# Reshaping a minibinder against a DUF2508 protein

The binder covers a long helical face of the DUF2508 domain-containing protein from Clostridium cadaveris. Leucines and isoleucines run along this surface, flanked by charged side chains, with an aromatic patch from a neighbouring helix at one end.

Target sequence: MDKEEFQKKDKNLDKLLKTIDKKEDEFWENYLDEDAMPNDLLDEAKHIIILQKHVIRNLLVKIKILEEKI

Starting binder, 83 residues with two helices joined by a loop: MVVDEIDREMRRVERQVDPVVEAFERRRDPAEPGGEPTPGPDDTKPTKREFKMFFEVWRHSMIRLAKSLIRARRKRRRRRRRA

This is the structural model for those sequences.
Amino acid sequence: MDKEEFQKKDKNLDKLLKTIDKKEDEFWENYLDEDAMPNDLLDEAKHIIILQKHVIRNLLVKIKILEEKI
Amino acid sequence: MVVDEIDREMRRVERQVDPVVEAFERRRDPAEPGGEPTPGPDDTKPTKREFKMFFEVWRHSMIRLAKSLIRARRKRRRRRRRA
Repeated sequence: MDKEEFQKKDKNLDKLLKTIDKKEDEFWENYLDEDAMPNDLLDEAKHIIILQKHVIRNLLVKIKILEEKI
Repeated sequence: MVVDEIDREMRRVERQVDPVVEAFERRRDPAEPGGEPTPGPDDTKPTKREFKMFFEVWRHSMIRLAKSLIRARRKRRRRRRRA
């Protein structure tokens, strides 16, 4: 694996984390909305989890690359 | 292979989360006609605490891996300096 691929994944991680923070803030605003439907809130929560899974996979890839001695 | 190891760790994290996801999916369909209402502020709406627990399982795993990444980067920088 080369350095360009590693650096590209690092920028993607930062974007994912910011997106998760934004989505969590929006989720809590919708939670307080009296018109919000419980099933819609559950769907929003599941989408946030999908983003969190992407972060975890990204972190694992980065750790394995560094451990294999570039 | 590195891909196989990553998939194994993803499955490990998923096993910690799956019971929580199942509990939330049971809440999707509120009490049936003739059934008792589900406890909670709005019968079917999970509480703020329950949603926080839902997010915390995954957040804990992200923080643990971020710490491991920081350690791995520091180890690599130290090798560069000492060479």

All structures here are computer models, and every effect on binding is predicted from them rather than measured. Each candidate makes one or more swaps in the template, meaning the best binder so far.

## T44F, K52L and F55W

Do T44F, K52L and F55W improve or worsen binding?

They are predicted to worsen it. In the template, loop residue T44 grazes target P38, K52 rests on target W28, and F55 sits among target F27, W28, A45 and I48. The candidate has no reliable placement. Crowding by the larger tryptophan is plausible, but the three swaps cannot be separated.

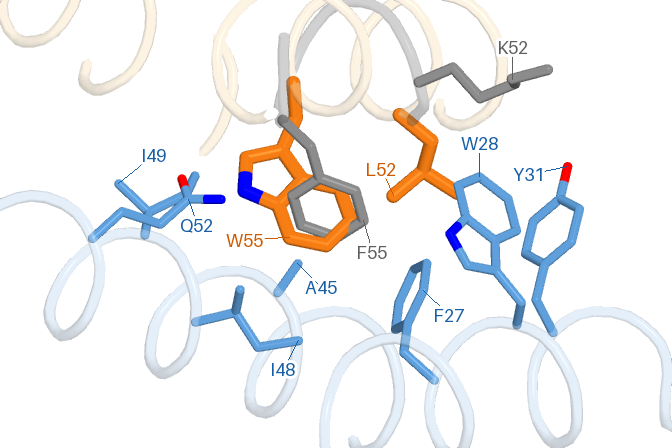
F55W and K52L near target F27, W28, A45 and I48, with old side chains gray, new ones orange and target residues blue. Only one of the repeated predictions is pictured each time, with dashes for its possible hydrogen bonds; a bond that most other predictions lack is treated as absent in the text.

## W58Q and R73E

How does the W58Q and R73E candidate stack up against the template?

Ahead in predicted binding, so it becomes the template. Binder W58 lies against target I49, Q52, K53 and I56. The smaller glutamine still touches target Q52 and I56, and hydrogen-bonds to Q52 and the I49 backbone. R73E gives up a salt bridge to target D10 and only brushes target L66. Elsewhere, binder V13 and E25 gain packing against target I56 and K46, respectively. The new hydrogen bonds may help, though neither swap is tested alone.

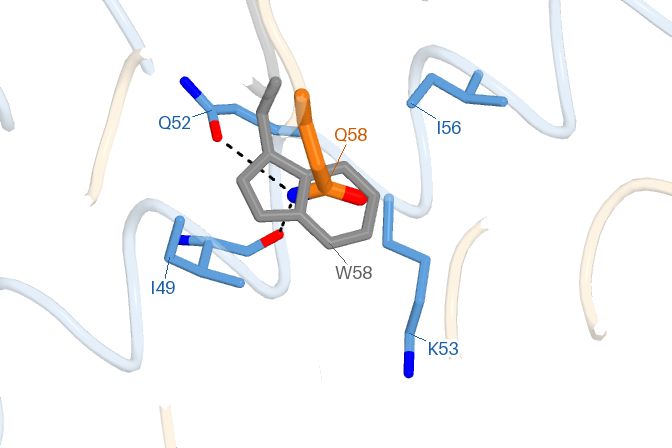
W58Q beside target I49, Q52, K53 and I56.

## F51L and F55Y

Do F51L and F55Y favour binding or disfavour it?

They strongly disfavour it, by prediction. Both binder phenylalanines contact target F27, W28 and A45, with F51 also reaching target Y31. Leucine removes a ring and tyrosine adds a hydroxyl, either of which might disturb this hydrophobic cluster. No dependable bound structure emerges.

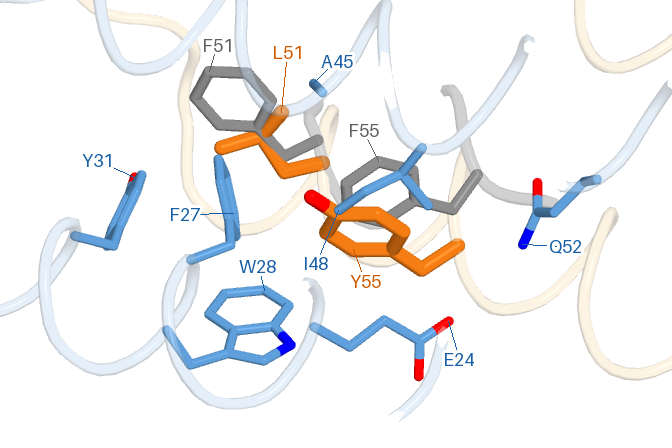
F51L and F55Y among target F27, W28, Y31, A45 and I48.

## R28D

What is your best estimate: does R28D strengthen, weaken or preserve binding?

It weakens it greatly, by the computed estimate. Binder R28, in the loop, touches target N39 and L42 and forms a salt bridge with target D43, despite lying near target K46. The candidate's position is uncertain, but aspartate presumably loses the bridge and brings a repelling charge toward D43.

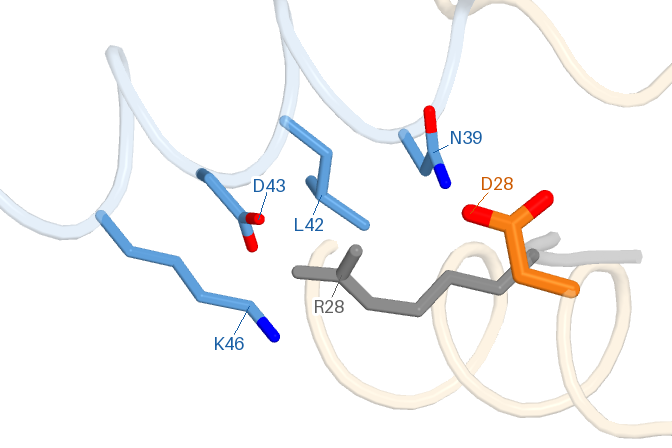
R28D near target N39, L42, D43 and K46.

## F24M

Does F24M raise binding?

It does in the prediction, and the swap is carried forward. This first-helix position touches target L42 with either side chain, while binder P46 loses its contact with L42. Flexible methionine may fit more easily than a rigid ring, but the contacts do not explain the gain.

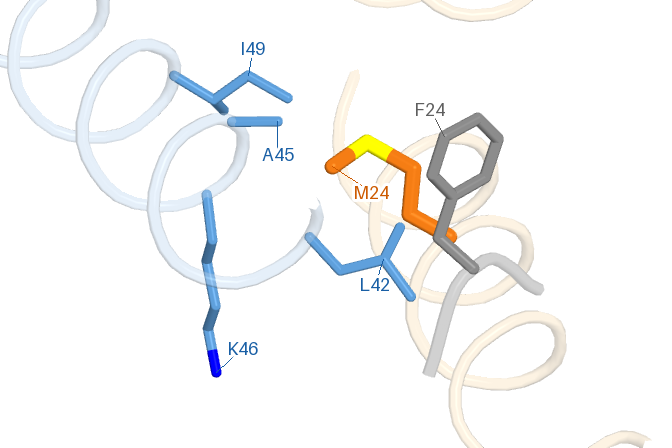
F24M beside target L42, A45, K46 and I49.

## E5Q, K45Y and L65V

Is the binder improved by E5Q, K45Y and L65V?

It appears not; predicted binding worsens sharply. Binder E5 forms a salt bridge with target K64, K45 hydrogen-bonds to the backbone of target Y31, and L65 nestles among target I56, L59, L60 and I63. Neutralising the acid, replacing the amine and shortening the leucine could each cost an interaction. The candidate cannot be placed reliably, and no single cause is isolated.

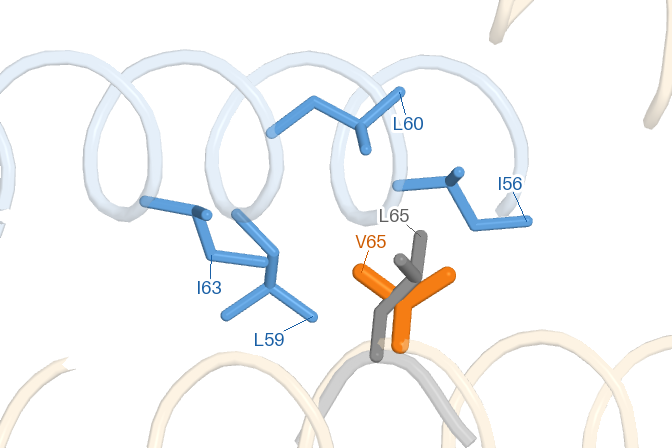
L65V among target I56, L59, L60 and I63.

## F55W

Can you tell whether F55W alone improves or worsens binding?

It worsens predicted binding considerably. Tryptophan keeps the contacts with target F27, W28, A45 and I48, adds target E24 and I49, and hydrogen-bonds to the A45 backbone. However, the binder's backbone hydrogen bond to target Q52 disappears. The larger ring may strain a site that phenylalanine already fills: more contact need not mean a better fit.

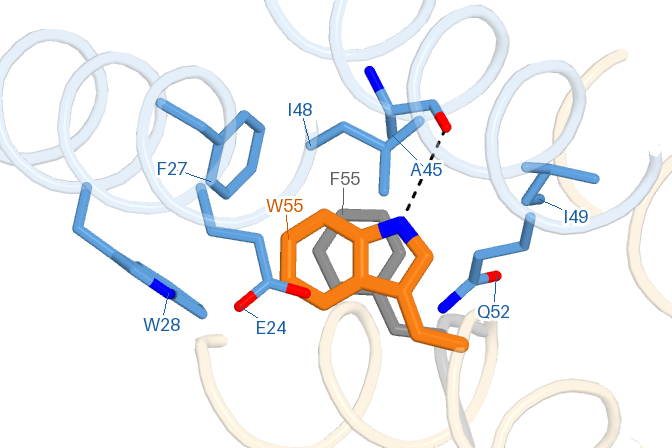
F55W with target E24, F27, W28, A45, I48, I49 and Q52.

## V2L, K45W and L69M

Where does a candidate with V2L, K45W and L69M stand against the template?

Far behind in modelled binding. V2L keeps target K64 and I70 but loses target K69, while L69M retains target K62 and I63. K45W keeps target P38 but trades target Y31, including the backbone hydrogen bond, for target L42. That lost bond is a reasonable suspect, though the other swaps may contribute.

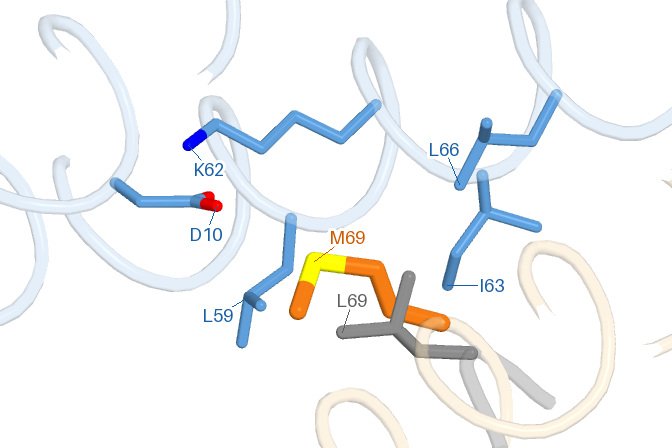
L69M near target L59, K62, I63 and L66.

## K48L

Does K48L favour binding or disfavour it?

It is predicted to disfavour it heavily. Binder K48, early in the second helix, lies against target W28 and Y31, and its backbone hydrogen-bonds to Y31. Lysine's long chain and positive tip may suit those rings better than branched leucine does, although the candidate yields no trustworthy arrangement to check.

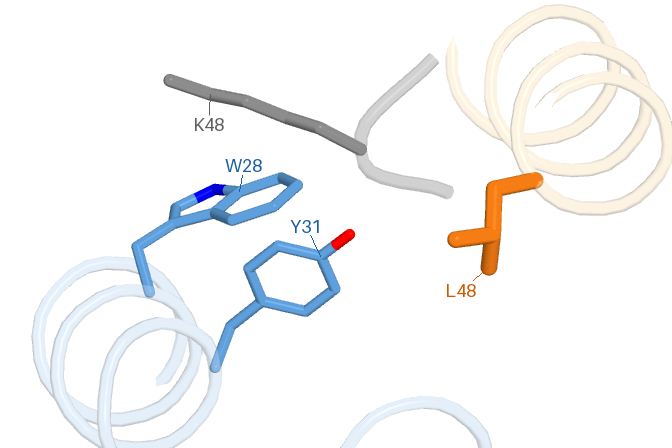
K48L overlaid on the template's pose, beside target W28 and Y31.

## V21F, S61I and R78W

Would you expect V21F, S61I and R78W to strengthen, weaken or preserve binding?

They strengthen it, by the computed estimate, and all three enter the template. Binder V21 scarcely reaches target I49, whereas phenylalanine presses against target K46 and I49. S61I turns a glancing contact with target I56 into hydrophobic packing. Binder position 78 has no lasting contact either way.

Nearby, binder E14 gains a salt bridge to target K53, which binder V17 now touches too. In exchange, binder Q58 loses its bond to the target I49 backbone and its contact with target I56, binder F55 loses its bond to target Q52, and binder E5 nears the like-charged target E68. Fuller packing at 21 and 61 plausibly outweighs these costs, but neither earns separate credit.

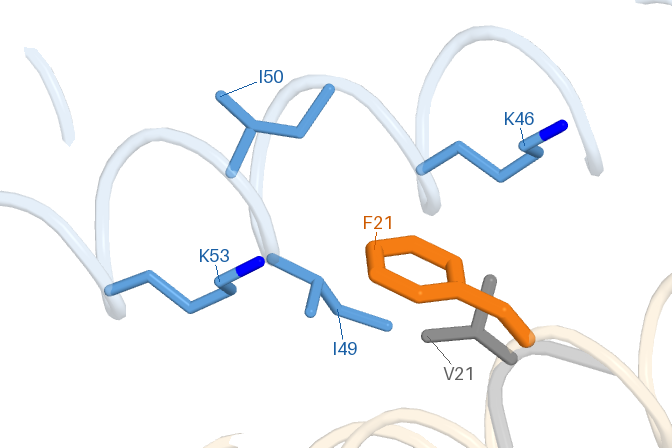
V21F beside target K46, I49, I50 and K53.

## D7L and F51R

Do D7L and F51R raise binding?

They don't; predicted binding falls steeply. Binder D7 pairs with target R57, and F51 is surrounded by target F27, W28, Y31, L41, L42 and A45. Leucine cannot form the salt bridge, and arginine would bring charge into a largely nonpolar pocket. Either may explain why no convincing complex results.

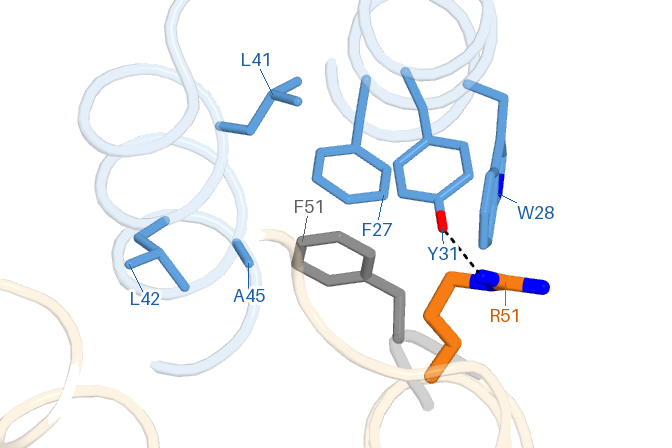
F51R among target F27, W28, Y31, L41, L42 and A45.

## L65D

Is the binder improved by L65D?

It appears not; computed binding is much worse, with no settled placement. Binder L65 faces target I56, L59, L60 and I63. Burying aspartate there would strip water from its charge without supplying a polar partner, a likely reason for the loss.

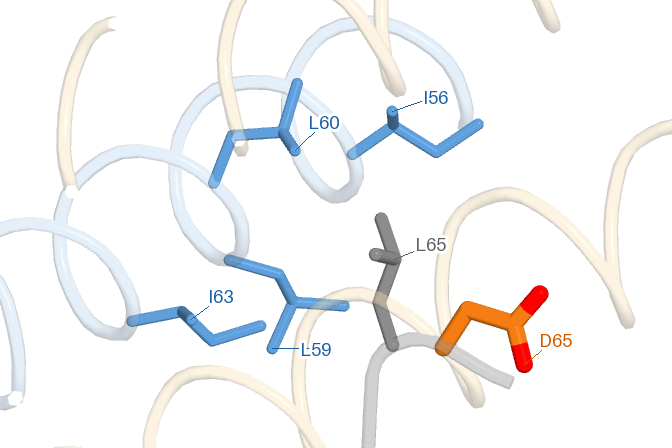
L65D overlaid on the template's pose, facing target I56, L59, L60 and I63.

## V2I, K45R and I61V

Do V2I, K45R and I61V improve or worsen binding?

They worsen it markedly, by prediction. V2I goes from skimming target K64 and E68 to resting on E68. K45R retains target Y31 and P38, adding target L41 and a hydrogen bond to the target A36 backbone. I61V still touches target I56, while binder V17 loses target K53. These mostly preserved contacts leave so large a drop unexplained.

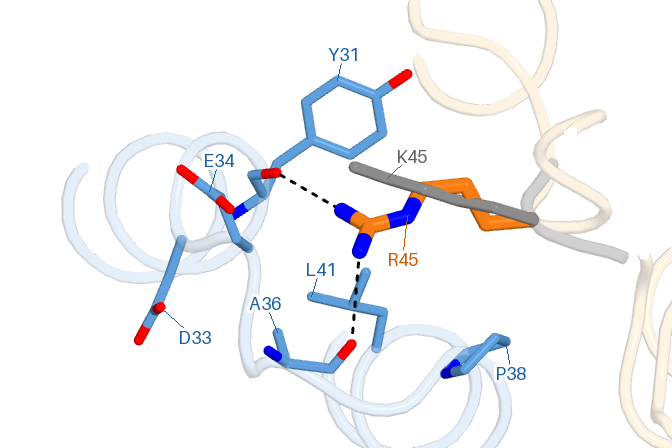
K45R near target Y31, A36, P38 and L41.

## F51L

How does F51L alone stack up against the template?

Far behind in predicted binding. The binder's ring spans the pocket between target F27, W28 and Y31 on one side and target L41, L42 and A45 on the other. With leucine, the binder finds no clear seat. Hydrophobicity alone seems insufficient, and the ring's size and flat face probably matter.

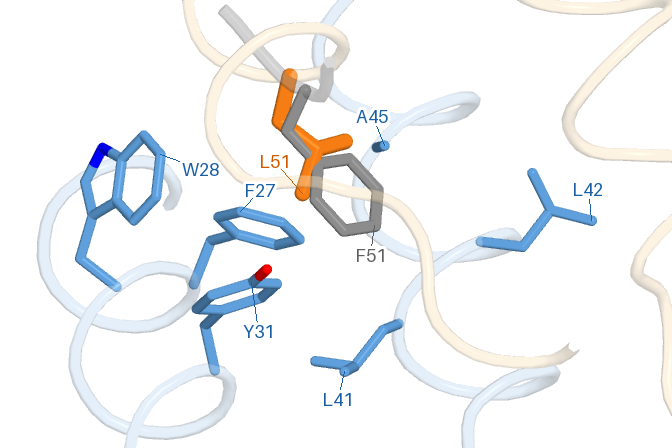
F51L with target F27, W28, Y31, L41, L42 and A45.

## M10A and I61K

Do M10A and I61K favour binding or disfavour it?

They strongly disfavour it in the model. Binder M10 reaches target I56, R57 and L60, whereas alanine makes no steady contact. I61K still meets target I56 but brings a charge beside it. Both could weaken the hydrophobic cover around that residue.

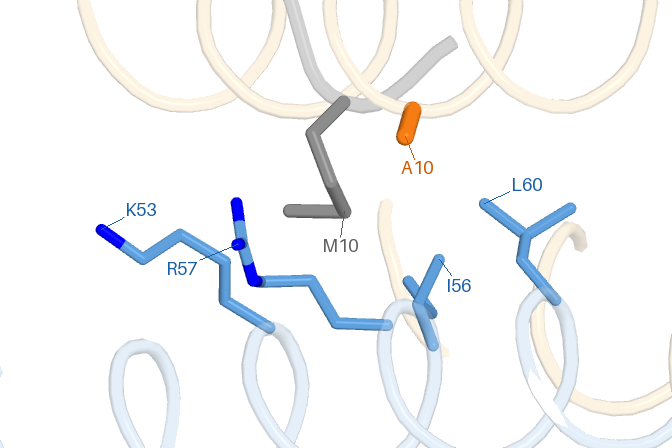
M10A near target K53, I56, R57 and L60.

## R79A

By your best estimate, does R79A strengthen, weaken or preserve binding?

It roughly preserves predicted binding, and the template stays unchanged. Binder R79, near the end of the second helix, only grazes target I70, and alanine has no persistent contact. There seems to be little to lose.

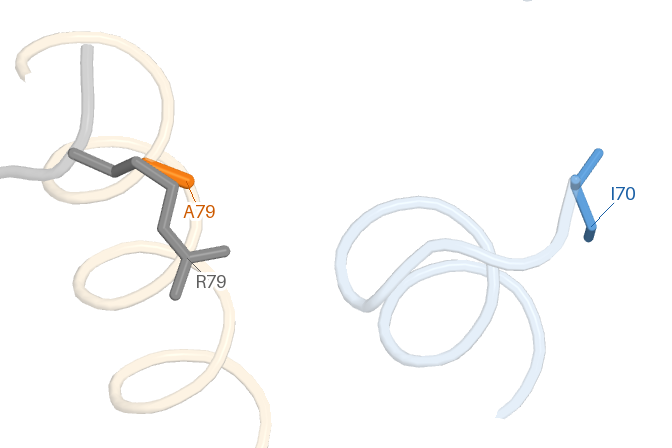
R79A near target I70.

## What this target wants from a binder

The best design overall carries V21F, F24M, W58Q, S61I, R73E and R78W. It is predicted to bind far better than the starting binder, with a confidently modelled interface.

Final sequence: MVVDEIDREMRRVERQVDPVFEAMERRRDPAEPGGEPTPGPDDTKPTKREFKMFFEVQRHIMIRLAKSLIRAERKRRWRRRRA

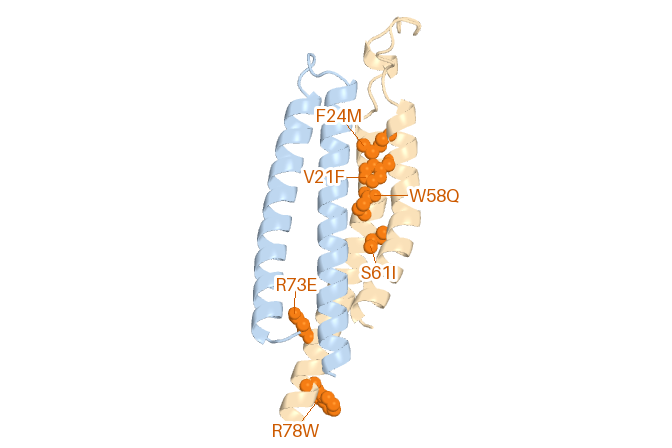
The final complex, with the target pale blue, the binder pale orange and side chains that differ from the start as orange spheres.

The predictions favour phenylalanines at binder positions 51 and 55 against the target's aromatic patch, lysine at 48 alongside it, leucine at 65 on the hydrophobic stripe, and arginine at 28 near target D43. They also prefer methionine at 24, which in the final model reaches target L42, A45, K46 and I49.

Evidence from combined swaps is less certain. It supports substantial hydrophobic side chains at binder positions 10, 21 and 61, a hydrogen-bonding glutamine at 58, and keeping lysine at 45. Along the edge, binder E5, D7, E14 and E25 pair with target K64, R57, K53 and K46, respectively.

The predictions argue against putting charge into hydrophobic sites, reversing the charge facing target D43, or resizing the binder's two central phenylalanines, even when a bigger ring adds contacts.